# Mutating a helical minibinder against histone acetyltransferase HPA2

Target, bacterial histone acetyltransferase HPA2: MEIKPDDLSDQRVVALLEEHIDDMYRASPPESVHTLDLSALRSSDVSFWVLWQNETPVGCVALQEHENTWAEIKSMRSSNGHRGKGIGKQLLDYVLLVAKQRNYQYLRLETGCEDFFKPAREIYRRYGFVQRSPFADYADDPNSVFMEKAINPSFGEN

Starting binder, 66 residues: SRRERRAVEFFALILGMAERRAAAGDVDPERVRDIRERMEEYAERVGDREALRDLEELIERLARLQ

Co-folded model of the target and the binder:
């Protein structure tokens, strides 16, 4: 399996993202969904990658850069047919490496409180993400959990 | 409000997906009905005039798939 940058022109990739959007539609109130549409994923402040198994997209992830100092994980998805194959770990390992290479201070994310999002919350905690208050333009939402991980400790690291 | 605008943006995303599937010949009448009902239910709760106007336009677009 190989992770590659993607420009969102491939219908197989679009289908993977649409599965993600449908899952959020079923799992959350509409006012609590914060997903990026295709136009937003193509923005210059967003990097988007797909994990390929041969000709099949099996997962994806985006990083949205904020102020050149930290990034938000967006659109993290593994294909429904490929759960339990370590796809989430591969994608997180990759974006952590990218964050180190780009010298971000933090990675941050919003995810849901619903049971549907429990596996995501668990893997983020296993990777050292901790709960925090809303960041950027987010507000408190009973359906949202906000998390962060320090990436590049300063010379006075703790 | 920003929450109401975000909800309408998400409904627009869902509608766009349904429209793309219909253009490909993949119409799911039950899904279209579910989306309409949920949009109509939300419209009863929207206080922001611009958000309500945009949502009503989405409902009209959805009706073309029925």
């Amino acid at each position: 399996m190989e992770i590659k940058p993607d420009d969102l022109s491939d219908q197989r990739v679009v289908a993977l993202l649409e599965e993600h959007i449908d899952d959020m539609y079923r799992a959350s109130p509409p006012e609590s969904v914060h997903t990026l549409d295709l136009s937003a994923l193509r923005s210059s402040d967003v990097s988007f990658w797909v994990l390929w198994q041969n000709e099949t997209p099996v997962g994806c992830v985006a990083l949205q850069e904020h102020e050149n100092t930290w990034a938000e994980i967006k659109s993290m998805r593994s294909s429904n047919g490929h759960r339990g194959k370590g796809i989430g770990k591969q994608l997180l390992d990759y974006v952590l490496l990218v964050a180190k290479q780009r010298n971000y201070q933090y990675l941050r994310l919003e995810t849901g409180c619903e049971d549907f999002f429990k596996p995501a919350r668990e893997i983020y905690r296993r990777y050292g993400f901790v709960q925090r208050s809303p960041f950027a333009d987010y507000a408190d939402d009973p359906n949202s959990v906000f998390m962060e991980k320090a990436i590049n400790p300063s010379f006075g690291e703790n | 409000s920003r929450r109401e605008r975000r909800a309408v943006e998400f409904f627009a995303l869902i509608l766009g997906m349904a429209e793309r599937r219909a253009a490909a010949g993949d119409v799911d009448p039950e899904r279209v009905r579910d989306i309409r009902e949920r949009m109509e239910e939300y419209a009863e709760r929207v206080g922001d005039r611009e958000a309500l106007r945009d949502l009503e336009e989405l409902i009209e677009r959805l009706a073309r798939l029925q």

The site ran mainly from target Glu18 to Asp37, across helices and loops. It offered nonpolar surface at Ile21, Met24, Tyr25, Pro30 and Val33, with acids around it, including Asp137 and Asp141. The binder presented two helices to it. All structures and binding effects here were computed, not measured. Mutations always refer to the binder, and each variant was compared with the baseline, the best design up to that point.

## Helix 1 and the acidic rim

The first variant was Arg2→Glu/Phe10→Met. Arg2 had hydrogen-bonded to the backbone of target Asp137, and Phe10 had lain against target Ile21, Met24, Tyr25, Pro30, Val33 and Thr35. The predicted effect was negative. Glu2 only grazed Asp137, and Met10 lost Met24 and Thr35. Charge repulsion, thinner packing or both could have been responsible.

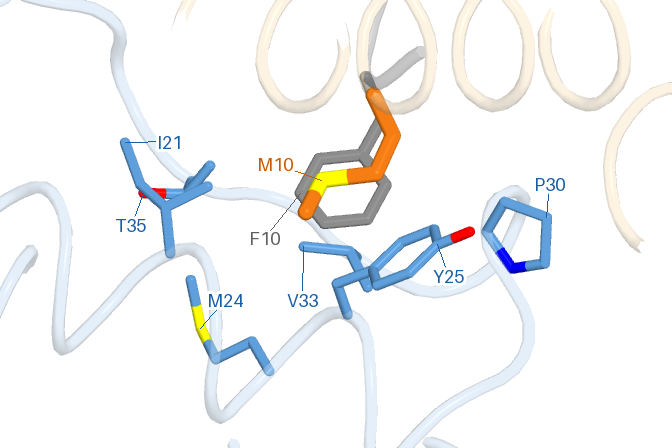
Phe10→Met near target Met24, Tyr25 and Val33, with the old side chain gray, the new one orange and target residues blue. Dashes in these pictures mark polar contacts in a single prediction; the description keeps to bonds found in a majority of the models.

Arg6→Val/Met17→Val/Arg38→Phe changed residues that had touched, respectively, target His34, Glu18 and Ile21, and Tyr25 and Ser28. The calculation strongly disfavored it and gave no reliable complex. Phenylalanine cannot reproduce Arg38's hydrogen bonds to the target backbone, one possible cause among three mutations.

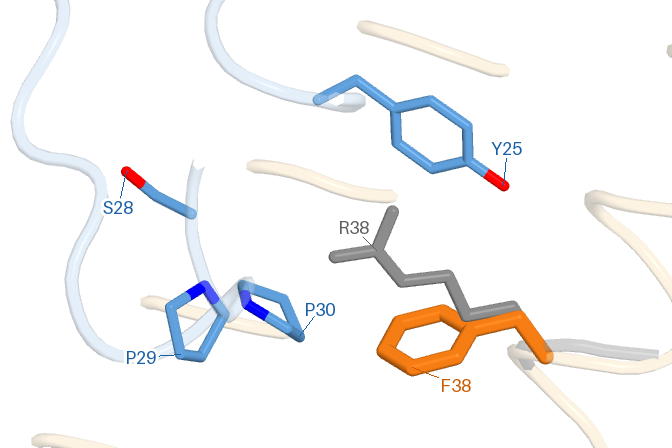
Arg38→Phe, overlaid on the baseline pose, near target Tyr25 and Ser28.

Met17→Ile altered a single side chain resting on target Glu18 and Ile21. It was predicted to be neutral. Isoleucine kept both partners, so methionine's length seemed unnecessary.

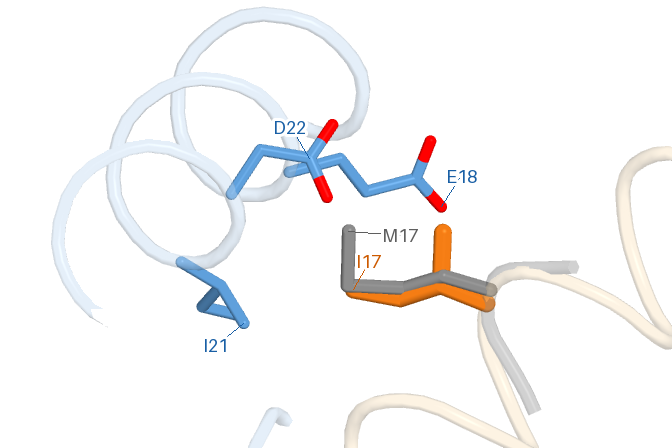
Met17→Ile beside target Glu18, Ile21 and Asp22.

In Arg2→Trp/Leu13→Phe/Arg38→Val, the arginines had bonded to the target backbone, and Leu13 had touched target Ile21 and Asp37. This variant ranked far lower, with no dependable placement. Losing two hydrogen-bond donors and positive charges beside an acidic site may have contributed.

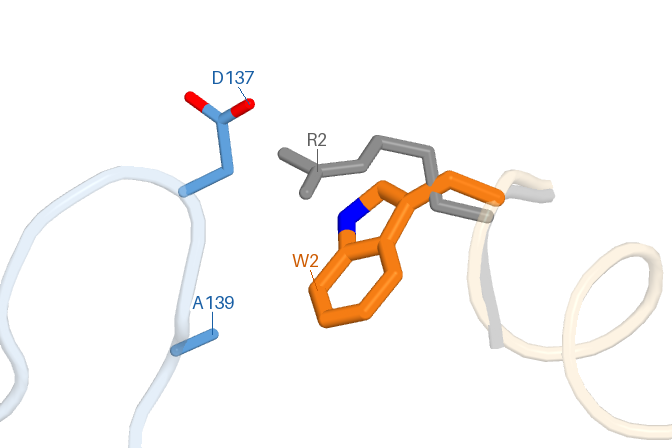
Arg2→Trp, overlaid on the baseline pose, near target Asp137 and Ala139.

Arg3→Lys/Arg6→Ser/Phe10→Lys involved Arg3's salt bridges to target Glu31 and Asp141, Arg6's contact with His34, and Phe10's nonpolar patch. It was a much poorer predicted binder, and its position was uncertain. Burying lysine's charge is costly, although that mutation was not isolated.

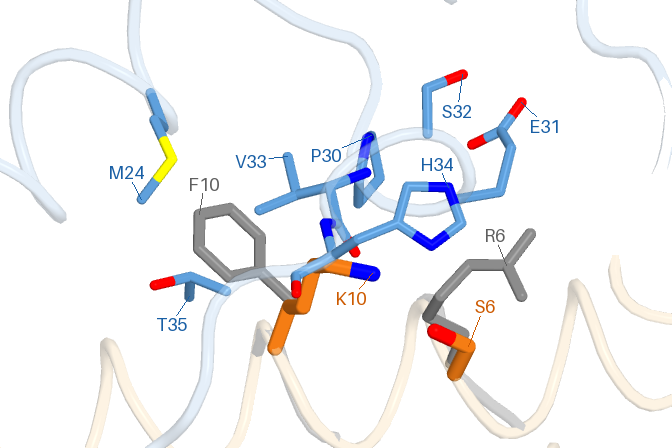
Phe10→Lys/Arg6→Ser, overlaid on the baseline pose, near target Met24, Val33 and His34.

## Around target Ile21 and Pro30

Next came Leu13→Gln/Met17→Val/Ile35→Val. Leu13 and Met17 had both leaned on target Ile21, while Ile35 had only brushed Tyr25. The predicted effect was positive, and all three mutations entered the baseline. Gln13 kept leucine's contacts and added hydrogen bonds to target Thr35, including its backbone. Val17 retained Glu18 and Ile21, and Val35 settled against Tyr25. An amide plausibly suited this polar edge, but the gain belonged to the combination.

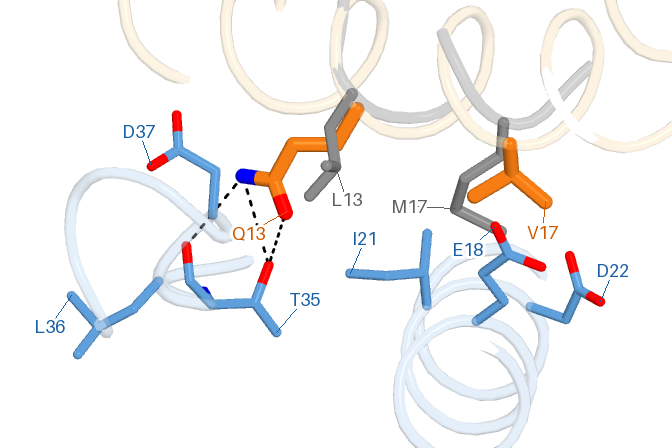
Leu13→Gln/Met17→Val near target Glu18, Ile21, Thr35 and Asp37.

Ala7→Glu/Phe10→Leu changed the two residues sharing target Pro30, of which Ala7 had also touched Glu31. It was predicted to be strongly deleterious, and no credible arrangement emerged. It would have put an acid beside Glu31 while shrinking the central side chain.

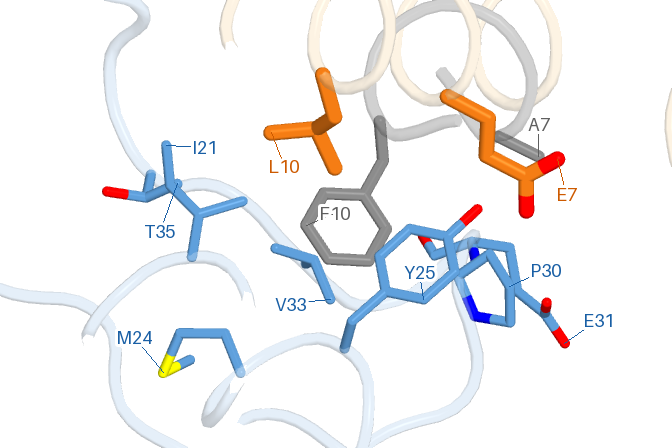
Phe10→Leu/Ala7→Glu near target Tyr25, Pro30 and Glu31.

Ala7→Ser/Phe10→Leu acted on the same contacts. It ranked far lower too, again without a trustworthy complex. Serine is uncharged, so repulsion could not explain both results. The shared leucine, or polarity at position 7, might.

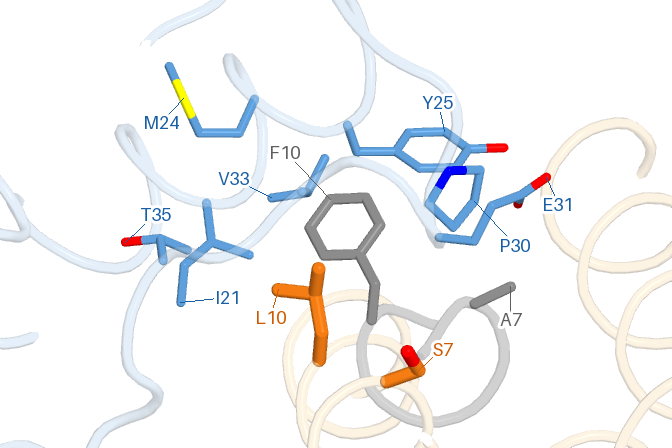
Phe10→Leu/Ala7→Ser near target Met24, Pro30 and Glu31.

Arg36→Leu replaced a helix 2 residue with no persistent target contact. The predicted effect was strongly negative, and the binder could not be placed reliably. Interface contacts did not explain this.

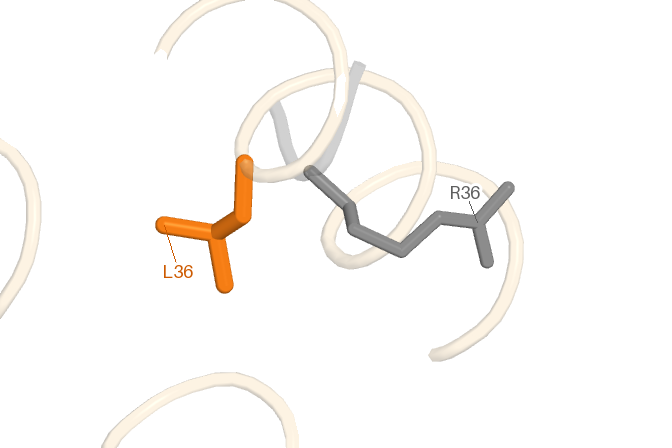
Arg36→Leu, overlaid on the baseline pose, with no target residue close enough to draw.

Arg6→Gln/Phe10→Ile/Val17→Arg spanned helix 1. Arg6 had by now been hydrogen-bonding to target His34, Phe10 had covered the nonpolar patch, and Val17 had touched Glu18 and Ile21. The variant was heavily disfavored by the calculation, leaving its binding mode unresolved. A smaller residue at 10 and a long one at 17 may both have fitted poorly.

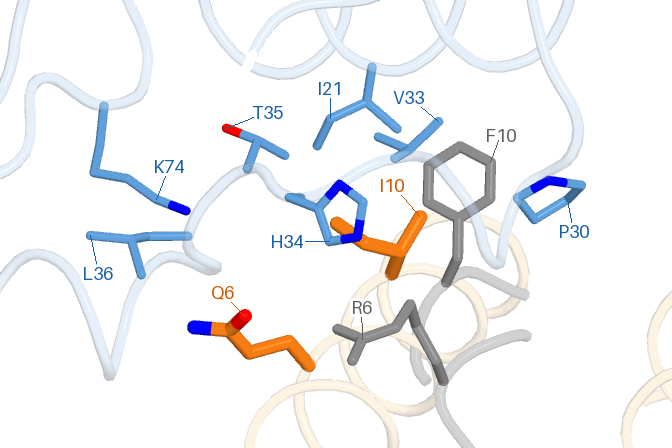
Phe10→Ile/Arg6→Gln near target Ile21, Val33 and His34.

## The surface from target Tyr25 to Glu31

Ile14→Val removed one methyl group from a residue touching target Ile21 and Tyr25. It was a better predicted binder and became the baseline. Binder Val14 touched only Tyr25, so added contact was not the reason. Perhaps the smaller side chain eased crowding.

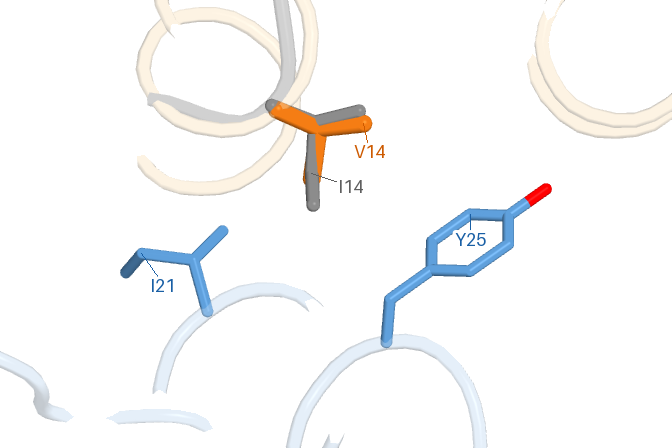
Ile14→Val beside target Ile21 and Tyr25.

Phe10→Val/Phe11→Gln replaced neighboring rings, the first spread over the nonpolar patch and the second resting on target Pro30. The variant ranked lower. Val10 reached only Val33, and binder Arg2 and Arg6 lost contacts. Binder Gln11 hydrogen-bonded to Tyr25 and Arg45 paired with Glu31, but these additions apparently did not compensate.

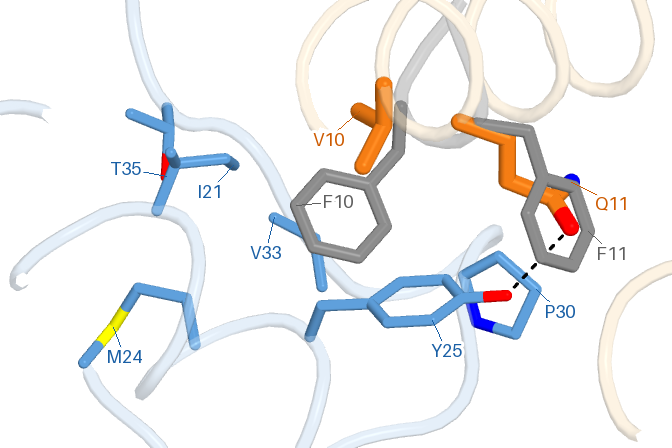
Phe10→Val/Phe11→Gln near target Tyr25, Pro30 and Val33.

In Tyr42→His/Val46→Ala, Tyr42 had only skimmed target Pro30 and Glu31, and Val46, in a loop, had had no lasting partner. The pair was predicted to be beneficial and was carried forward. His42 lay against Pro30 and hydrogen-bonded to Glu31, although binder Arg38 lost its bond to Ser28. The compact polar ring offered a likely explanation, but Ala46 could have helped indirectly.

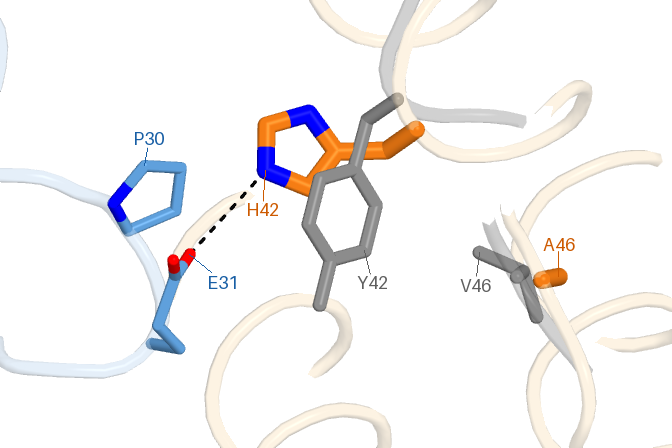
Tyr42→His/Val46→Ala with target Pro30 and Glu31.

## Along the face of helix 1

Val17→Met restored the starting residue where valine had met target Glu18 and Ile21. The calculation disfavored it. Methionine additionally reached Asp22, but binder Gln13 lost contact with Ile21. The longer side chain may have disturbed that neighbor, and the result supported valine as part of the earlier gain.

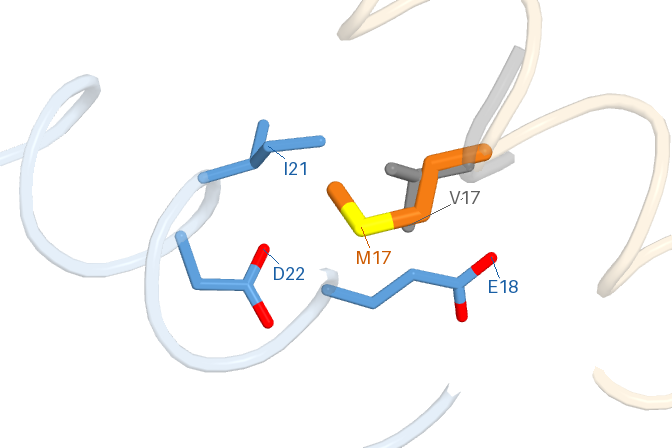
Val17→Met beside target Glu18, Ile21 and Asp22.

Arg6→Tyr/Arg20→Tyr exchanged arginines that had engaged target Glu31 and His34, and Val14 and Glu18, respectively. It was a far poorer predicted binder, with no well-defined placement. Tyrosine could not supply Arg20's salt bridge to Glu18, and lost charge complementarity probably mattered.

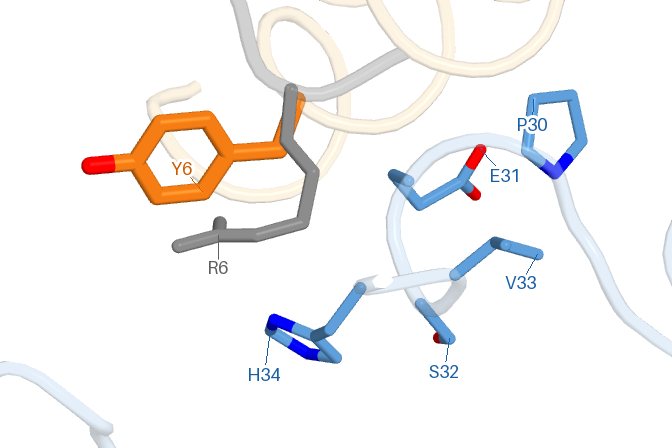
Arg6→Tyr, overlaid on the baseline pose, near target Glu31 and His34.

Arg6→Asn/Phe10→Met revisited the contacts with target Glu31, His34 and the nonpolar patch. The predicted effect was negative. Asn6 bonded to the Glu31 backbone but no longer reached His34, and binder Val35 lost its backbone bond to Tyr25. Met10 kept all of phenylalanine's partners, so any cost there may have come from replacing a rigid ring with a flexible chain.

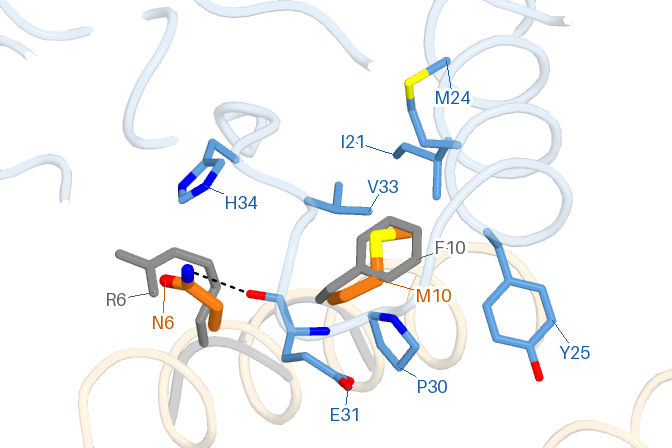
Phe10→Met/Arg6→Asn near target Met24, Glu31 and His34.

Phe10→Leu, on its own, changed the ring lying on target Ile21, Met24, Tyr25, Pro30 and Val33. It ranked lower. Leucine missed Ile21 and Met24, and binder Val35 again lost its bond to Tyr25. Other residues picked up contacts, but the patch seemed to need phenylalanine's breadth.

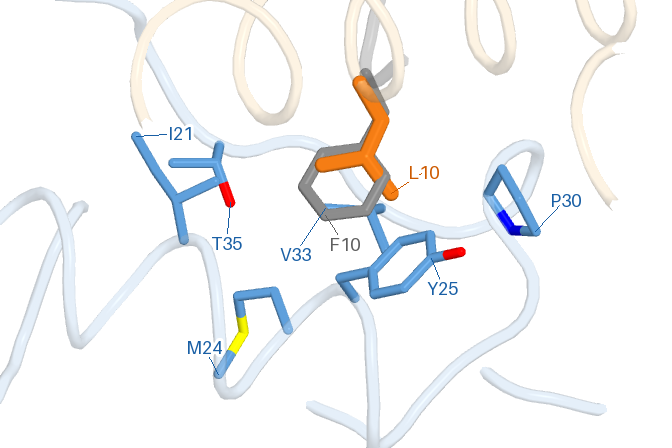
Phe10→Leu among target Ile21, Met24, Tyr25 and Pro30.

## Around target Asp22 and Tyr25

Val35→Ala shortened a residue that had met target Tyr25 through both side chain and backbone. The predicted effect was negligible, and valine stayed. Alanine gave up the packing but kept the backbone hydrogen bond, suggesting that the side chain contributed little.

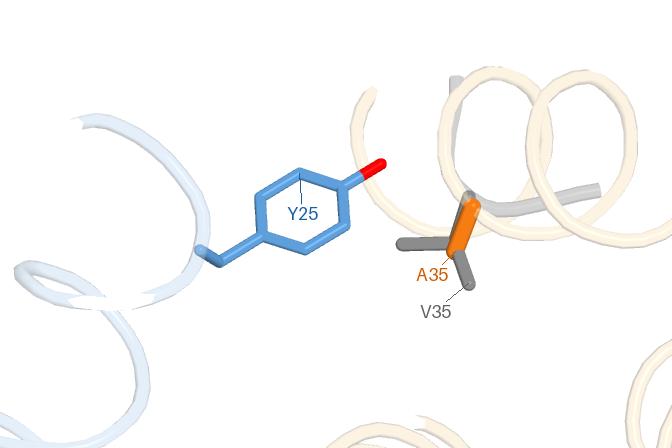
Val35→Ala beside target Tyr25.

In Arg21→Tyr/Arg38→Tyr, binder Arg21 had formed a salt bridge with target Asp22, and Arg38 had bonded to the Tyr25 backbone. The pair was predicted to be highly deleterious and yielded no convincing complex. Removing two positive charges and their polar contacts was a plausible cause.

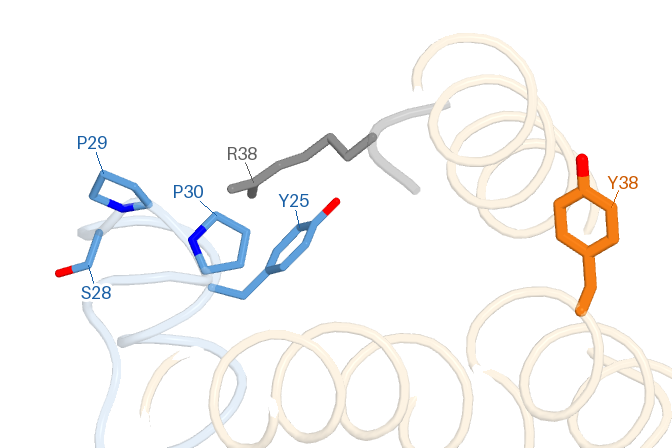
Arg38→Tyr, overlaid on the baseline pose, near target Tyr25 and Ser28.

## The resulting interface

The best design carried Leu13→Gln/Ile14→Val/Met17→Val/Ile35→Val/Tyr42→His/Val46→Ala. It ranked far higher than the start, and its interface was predicted with confidence.

Final binder: SRRERRAVEFFAQVLGVAERRAAAGDVDPERVRDVRERMEEHAERAGDREALRDLEELIERLARLQ

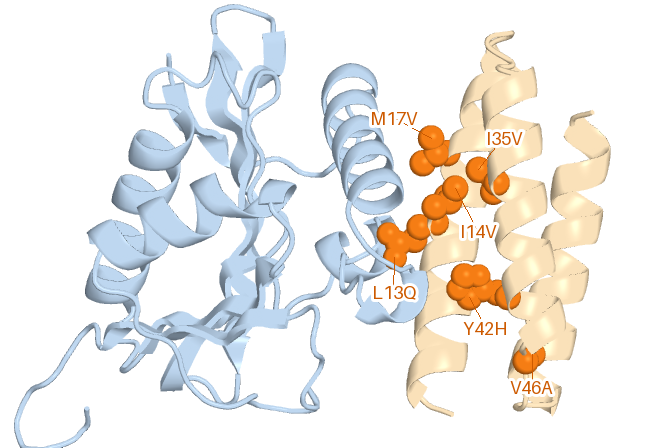
The final complex, with the target pale blue, the binder pale orange and side chains differing from the start as orange spheres.

The predictions favored a nonpolar center built on binder Phe10, covering target Ile21, Met24, Tyr25, Pro30 and Val33. Every variant that replaced it ranked lower, though only leucine was tried alone. Binder Ala7 and Phe11 completed the packing on Pro30. Compact side chains were preferred nearby, with valine over isoleucine at 14 and over methionine at 17, while 35 accepted valine or alanine.

At the edges, the favored combinations placed hydrogen-bonding residues at binder Gln13, facing target Thr35, and His42, facing Glu31. Binder arginines met the target's acids: Arg3 with Glu31 and Asp141, Arg20 with Glu18, and Arg21 and Arg31 with Asp22. Binder Arg6 bonded to target His34, while Asp34, Arg38 and the backbone at 35 held Tyr25.

The calculations argued against shrinking Phe10, restoring bulk at 14 or 17, or trading the interface arginines for aromatic or nonpolar residues, although that last evidence came from combined mutations. They also favored keeping binder Arg36, despite its lack of a steady target contact.